Designing an antibody against the ubiquitin-like domain of dph1

An arginine on a β-strand, with a long, positively charged side chain suited to both packing and hydrogen bonding, marked the site on the ubiquitin-like domain of Schizosaccharomyces pombe deubiquitination-protection protein dph1. The binder was an antibody Fv, made of a VH and a VL chain. Every structure and outcome here came from prediction, and none from a laboratory measurement.

Target sequence: MTNISLTIKAANDQKYAVTVDSESSVLALKEAIAPVADIEKERQRLIYAGRVLKDEESLKTYKIQDGHSIHLVKTLGQ

Starting design: VH: EVQLVQSGAEVKKPGESLKISCKGSGYTFTDFFIGWVRQMPGKGLEWMGIIDPGKGPTRYSPSFQGQVTISADKSISTAYLQWSSLKASDTAMYYCARVQQTPDGYFLDIWGQGTMVTVSS VL: DIQMTQSPSTLSASVGDRVTITCRASQSISTNLAWYQQRPGKAPKLLIYKASTLQSGVPSRFSGSGSGTEFTLTISSLQPDDFATYYCQHSDISSYYSTFGQGTKVEIK

Predicted complex (target, then binder):
Amino acid sequence: MTNISLTIKAANDQKYAVTVDSESSVLALKEAIAPVADIEKERQRLIYAGRVLKDEESLKTYKIQDGHSIHLVKTLGQ
Amino acid sequence: EVQLVQSGAEVKKPGESLKISCKGSGYTFTDFFIGWVRQMPGKGLEWMGIIDPGKGPTRYSPSFQGQVTISADKSISTAYLQWSSLKASDTAMYYCARVQQTPDGYFLDIWGQGTMVTVSS
Amino acid sequence: DIQMTQSPSTLSASVGDRVTITCRASQSISTNLAWYQQRPGKAPKLLIYKASTLQSGVPSRFSGSGSGTEFTLTISSLQPDDFATYYCQHSDISSYYSTFGQGTKVEIK
């Protein structure tokens, strides 16, 4: 099992811990965040190292590793 | 390096349409929202609205809802501000800006040089 | 709708002066406030975000403080390049609405 633990930093100094497979897509990460942060995956905008994470990319593409922090904001919506 | 370059100054008559542009370079355009700010001659800054250029959604300040259209073409890294029928009161400097976000707020870290729009009879 | 009120509207100062500009919000905005500088004929430039965080490349003579409804921008020792108009901005991440203060013009005495 190649899981990594990530800290999701959200509004009002909220922090959520999520655990995902290191080979996961960004979309899979958003799915793991949704129940913890109570924000649907379609409304999630994830920012790491100044870059917005794209659903179809893997976490590995962005060099996201165990113990890293990711910013969560809401999208403008559809 | 990181730049927002706006289209040139415009001199128009009331009732004419206009579309001005804001082209981003030196960064991944779809990674940031683009905001628009109006500055009437001798006046302060006014927030107009914002676009997600990757996905397309917009939000407008209440004062500008229904008055302008904000759009983007991500294939050419360009955002637009558009009027269907200009008024003399639309005479102003218009800035685009790159929106930087934090979990609790946002701010405008890179600004275009501005596009002067003059609407006169 | 949140109103941002700056004071003073205009101030005259000399090089070397300590300058303080105040921005007041009509409701609490926590620390969701940015400061911008606009030199004559130029686009605005970000100075400070989150009330007190200095933007990269901005000189350390600029500082910001405050939370809730009252915020200040301070220039510890005014320089020739600092004669400009300064704007505060409130941002609301949930609505993406934003409001600027009316501006404070810093003029040479």

Numbering runs sequentially along each chain. Binder residues are marked VH or VL, and unmarked residues belong to the target.

At the start, that arginine, Arg45, was met by VH Asp31, VH Phe33 and VH Gln101. CDR-H3 reached toward Lys9 through Asn12 and His71, while VH Phe33, much of CDR-H2 and VL Tyr96 gathered around Leu76. Each candidate was made from, and compared with, the best design so far, called the baseline.

1. For VH D31E/P103N, predicted affinity went sharply down. In CDR-H1, VH Asp31 had hydrogen bonded to Arg45 through its backbone and rested on Val52. In CDR-H3, VH Pro103 had packed against Lys9, Ala10 and His71. The candidate had no reliable pose. A longer acid may have fitted poorly, or the loop may have missed proline's rigid, nonpolar ring, but the pair could not separate these possibilities.

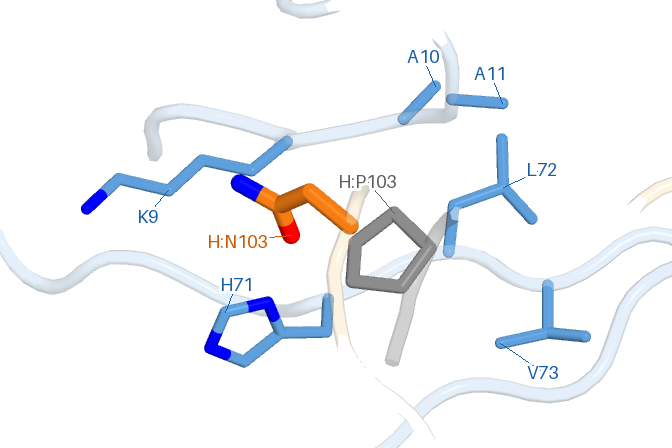
VH P103N near Lys9, Ala10, Ala11 and His71, with the old side chain gray, the new one orange and target residues blue, as in all close-ups. The close-ups each come from a single predicted structure, whose polar contacts are dashed; a bond that most other predictions lack is treated as absent in the text.

2. Carrying VH T30I/T102S, the binder was predicted to attach far less firmly. VH Thr30 in CDR-H1 had only grazed Lys54, as VH Thr102 in CDR-H3 had Val73. One edit removed a hydroxyl and the other a methyl group. Such faint contacts did not explain why the candidate lacked a dependable placement.

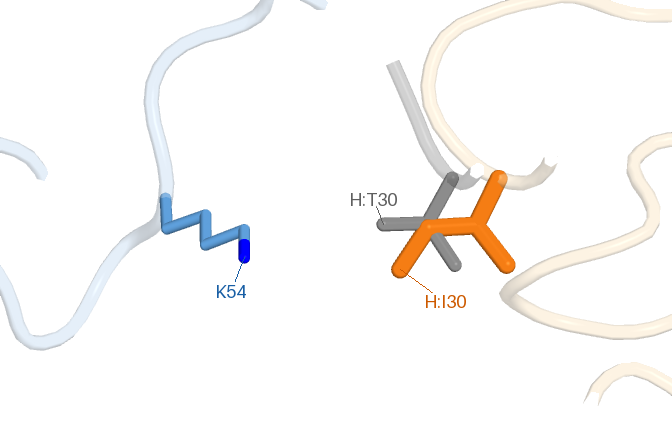
VH T30I beside Lys54.

3. The VH I50Y candidate was expected to bind more tightly, and became the baseline. VH Ile50 in CDR-H2 had packed on Leu76, whereas the tyrosine made no lasting target contact. VH Phe33 also left Leu76, and VH Pro57 left Leu76 and Gly77. Meanwhile, VH Asp31 and VH Phe32 settled against Arg51, and VH Asp31 formed a backbone-to-backbone hydrogen bond with Val52. The larger ring probably acted indirectly, shifting the pose in favor of CDR-H1.

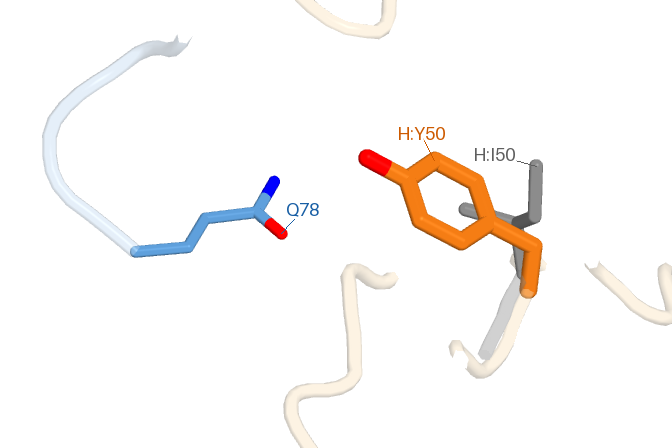
VH I50Y with Gln78, the earlier binder superimposed on the candidate's pose.

4. As a result of VH D104T/VL I93L, much predicted affinity was lost. VH Asp104 in CDR-H3 had lain against Ala11 and hydrogen bonded to the backbone of Asn12, while VL Ile93 in CDR-L3 had packed on Val73. No credible pose remained. Threonine lacks aspartate's carboxylate and leucine branches at a different carbon from isoleucine, so either edit could have spoiled a close fit.

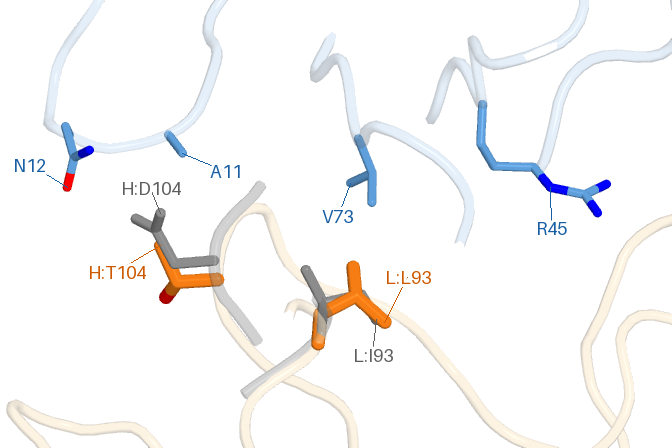
VH D104T/VL I93L with Ala11, Asn12, Arg45 and Val73.

5. In modelled binding, the VH F32L candidate was severely impaired. The CDR-H1 ring of VH Phe32 had covered Gly50 and Arg51, and with leucine the complex could not be placed with confidence. A flat aromatic face suits the exposed backbone of a glycine and the side of an arginine. This single edit suggested that hydrophobicity alone was insufficient here.

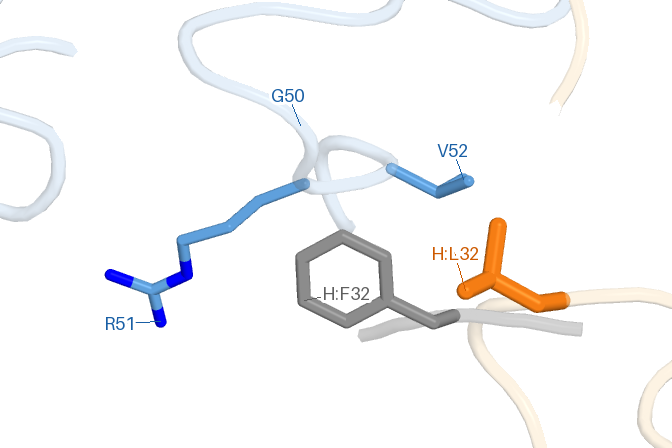
VH F32L beside Gly50, Arg51 and Val52.

6. With VL Y96G, computed affinity dropped steeply. VL Tyr96 in CDR-L3 had leaned on Leu76, and the glycine candidate found no trustworthy pose. Glycine both removes the side chain and frees the backbone, so the cause may have been a looser loop as much as the missing contact.

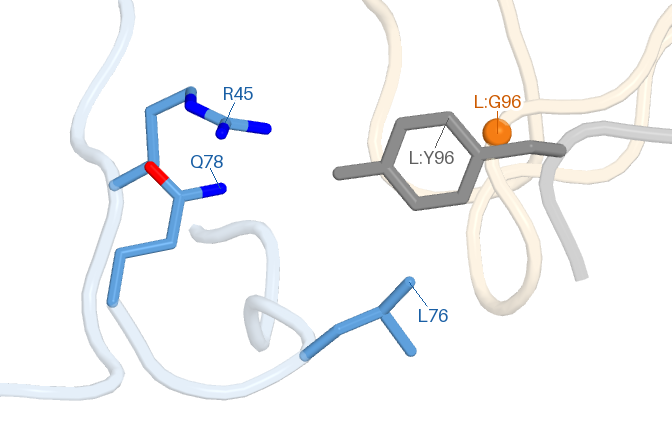
VL Y96G with Arg45, Leu76 and Gln78.

7. Carrying VH T30S/Y106F, the binder was predicted to attach more firmly, and both edits were kept. VH Thr30 had by now formed a hydrogen bond to Lys54, which serine, also bearing a hydroxyl, preserved. Neither tyrosine nor phenylalanine at VH 106 in CDR-H3 held the target steadily. The contacts therefore did not explain the gain, and neither edit could be credited alone.

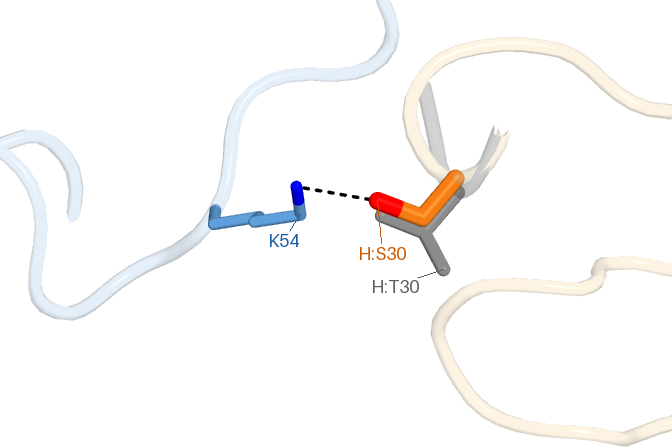
VH T30S beside Lys54.

8. The VL S94T candidate was expected to bind about as well as the baseline, which stayed in place. VL Ser94 in CDR-L3 had just brushed Leu76, and threonine made no persistent contact. That light touch apparently contributed little.

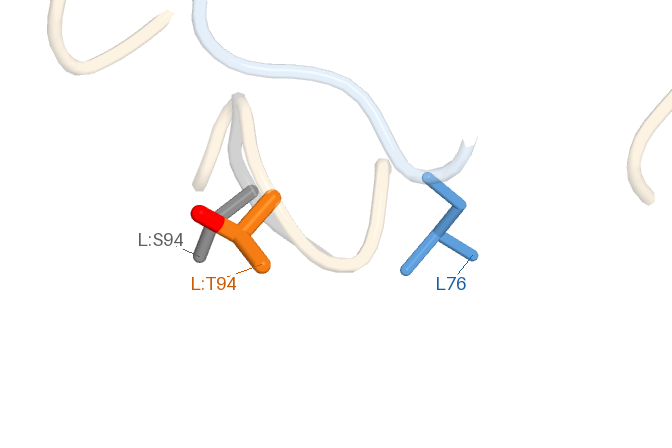
VL S94T near Leu76.

9. As a result of VH F33E/VL S94L, predicted affinity suffered a large loss. VH Phe33 in CDR-H1 had packed on Arg45, and VL Ser94 had skimmed Leu76. Glutamate might seem a natural partner for arginine, yet no convincing pose emerged. Losing the aromatic surface was a plausible cause, although the bulkier VL Leu94 could also have interfered.

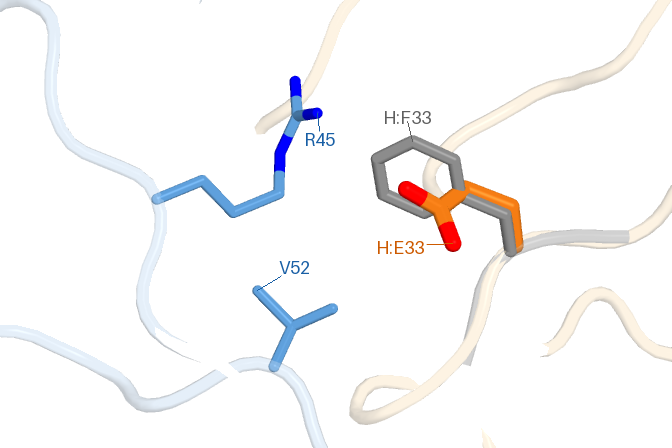
VH F33E with Arg45 and Val52, the candidate overlaid on the baseline pose.

10. In predicted binding, the VH S30Y/D104I candidate was heavily impaired and had no settled pose. Tyrosine put a large ring where VH Ser30 had hydrogen bonded to Lys54. Isoleucine could not reproduce a side-chain hydrogen bond from VH Asp104, which had engaged Ala11 and the Asn12 backbone. Both replacements of this aspartate had now accompanied large losses, suggesting that it mattered, though neither was tested alone.

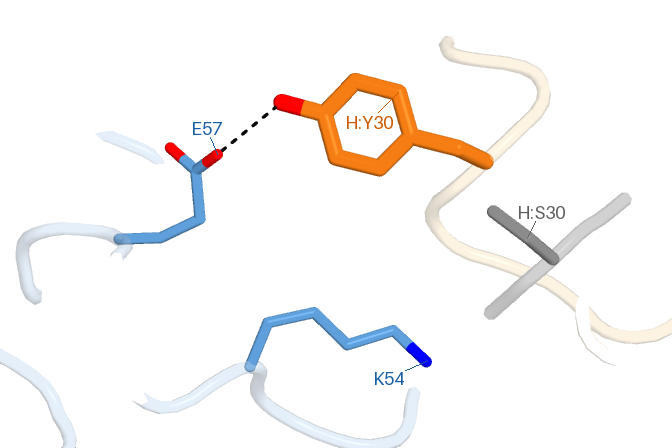
VH S30Y near Lys54 and Glu57.

11. For VL S94V, computed affinity stayed roughly flat, and the baseline was retained. Valine packed against Leu76, where serine had scarcely reached it. Although the two nonpolar side chains were chemically well matched, the added contact brought no clear benefit. Serine, threonine and valine all served similarly at this position.

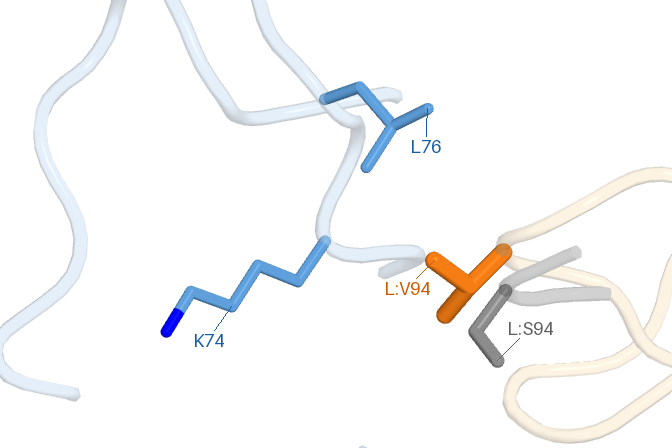
VL S94V with Lys74 and Leu76.

12. Carrying VH D31N, the binder was predicted to attach much less firmly. VH Asp31 had formed salt bridges with Arg51 and Lys54. Asparagine kept the packing on Arg51 and the backbone pairing with Val52, and added hydrogen bonds to Arg51 and the Val52 backbone, but the salt bridges were gone. Because the two side chains are almost the same size, this was good evidence that the basic patch favored a negative charge.

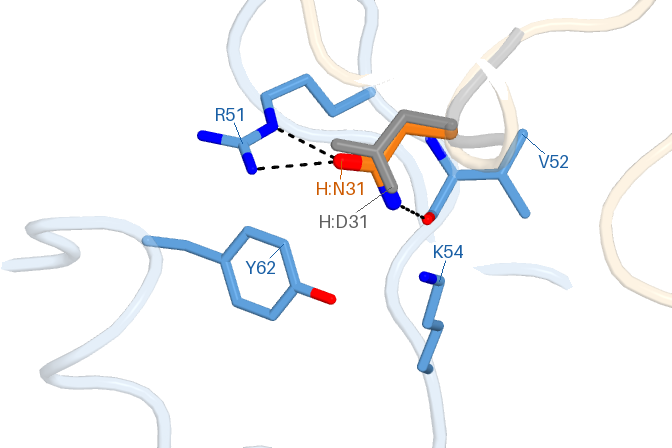
VH D31N among Arg51, Val52, Lys54 and Tyr62.

13. The VH P57T/VL Y96D candidate was expected to bind more tightly, and both edits entered the baseline. VH 57 in CDR-H2 had no stable target contact before or after. VL Tyr96, which in the preceding baseline hydrogen bonded to Arg45, gave way to an aspartate that only grazed Leu76. These contacts did not account for the gain. An acid may have suited the generally basic site, or threonine may have relaxed CDR-H2. Either way, the tyrosine ring was dispensable in this setting, despite the earlier result with glycine.

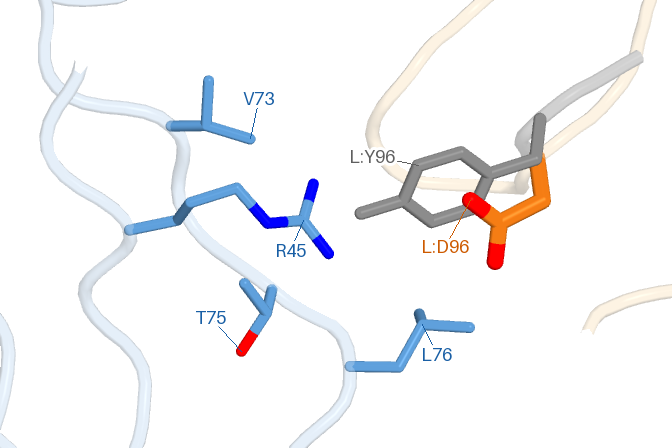
VL Y96D with Arg45, Val73, Thr75 and Leu76.

14. As a result of VH S30I/Y50N, predicted affinity was lost, plainly but not drastically. VH Ser30 had hydrogen bonded to Lys54, while isoleucine packed on that lysine and bonded to it through the backbone. VH Tyr50 had lightly touched Arg45, and asparagine made no steady contact. Giving up the ring that had improved the design in candidate 3 may have been costly, but so may losing the hydroxyl at VH 30.

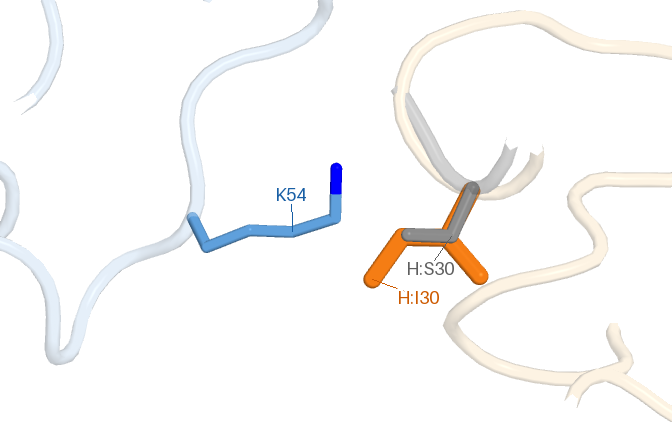
VH S30I beside Lys54.

15. In modelled binding, the VH S30T/G105D candidate was improved, and it became the baseline. Restoring threonine at VH 30 maintained the hydrogen bond to Lys54. In CDR-H3, neither glycine nor aspartate at VH 105 made a sustained target contact. Aspartate might have restrained the loop or complemented the site's positive charge, but the contacts offered no explanation and the edits were not separated.

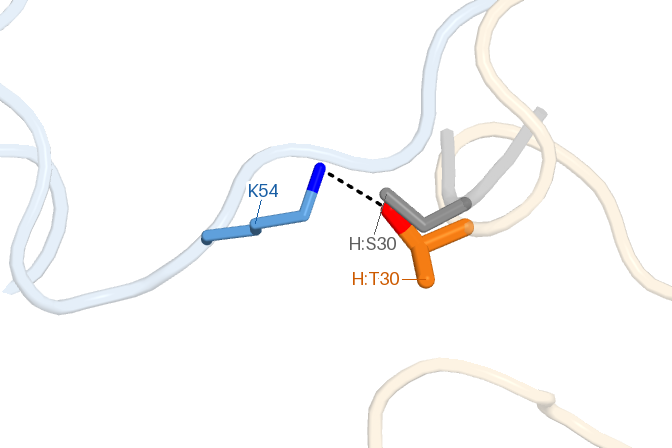
VH S30T beside Lys54.

Candidate 15 was the best design overall, with a confidently modelled interface and far better predicted binding than the start. It carried VH I50Y/P57T/G105D/Y106F and VL Y96D, with VH 30 back at its original threonine. None of the five changed side chains held the target steadily in the final model.

Final design: VH: EVQLVQSGAEVKKPGESLKISCKGSGYTFTDFFIGWVRQMPGKGLEWMGYIDPGKGTTRYSPSFQGQVTISADKSISTAYLQWSSLKASDTAMYYCARVQQTPDDFFLDIWGQGTMVTVSS VL: DIQMTQSPSTLSASVGDRVTITCRASQSISTNLAWYQQRPGKAPKLLIYKASTLQSGVPSRFSGSGSGTEFTLTISSLQPDDFATYYCQHSDISSDYSTFGQGTKVEIK

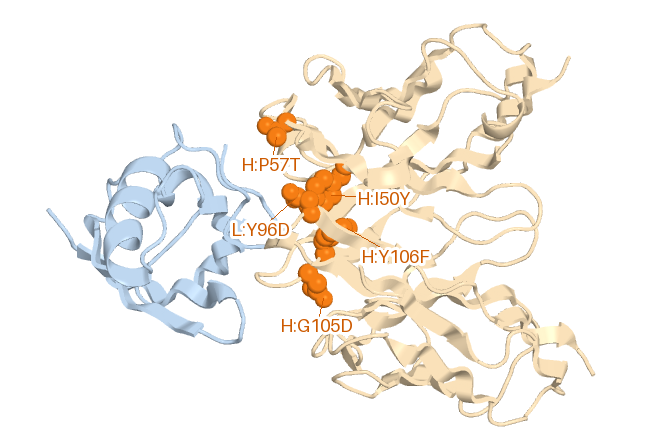
The whole final complex, with the target pale blue, the binder pale orange and side chains that differ from the start as orange spheres.

For this target, the predictions favored a CDR-H1 fitted to the basic patch. That meant aspartate at VH 31 to pair with Arg51 and Lys54, an aromatic ring at VH 32 over Gly50, and a small hydroxyl side chain at VH 30 for Lys54. Tyrosine at VH 50 appeared to support this arrangement indirectly.

The favored designs also kept VH Phe33 against Arg45, VH Gln101 hydrogen bonded to Arg45 and resting on Ile47, VH Pro103 on Ala10 and His71, VH Asp104 at Ala11 and Asn12, and VL Ile93 on Val73. These positions were edited only in pairs or not at all, so their individual needs were less certain.

The predictions argued most clearly against neutralizing VH 31, replacing the VH 32 ring with leucine, or putting glycine at VL 96, and more tentatively against removing the VH 104 carboxylate. Extra packing on Leu76 earned no clear predicted reward.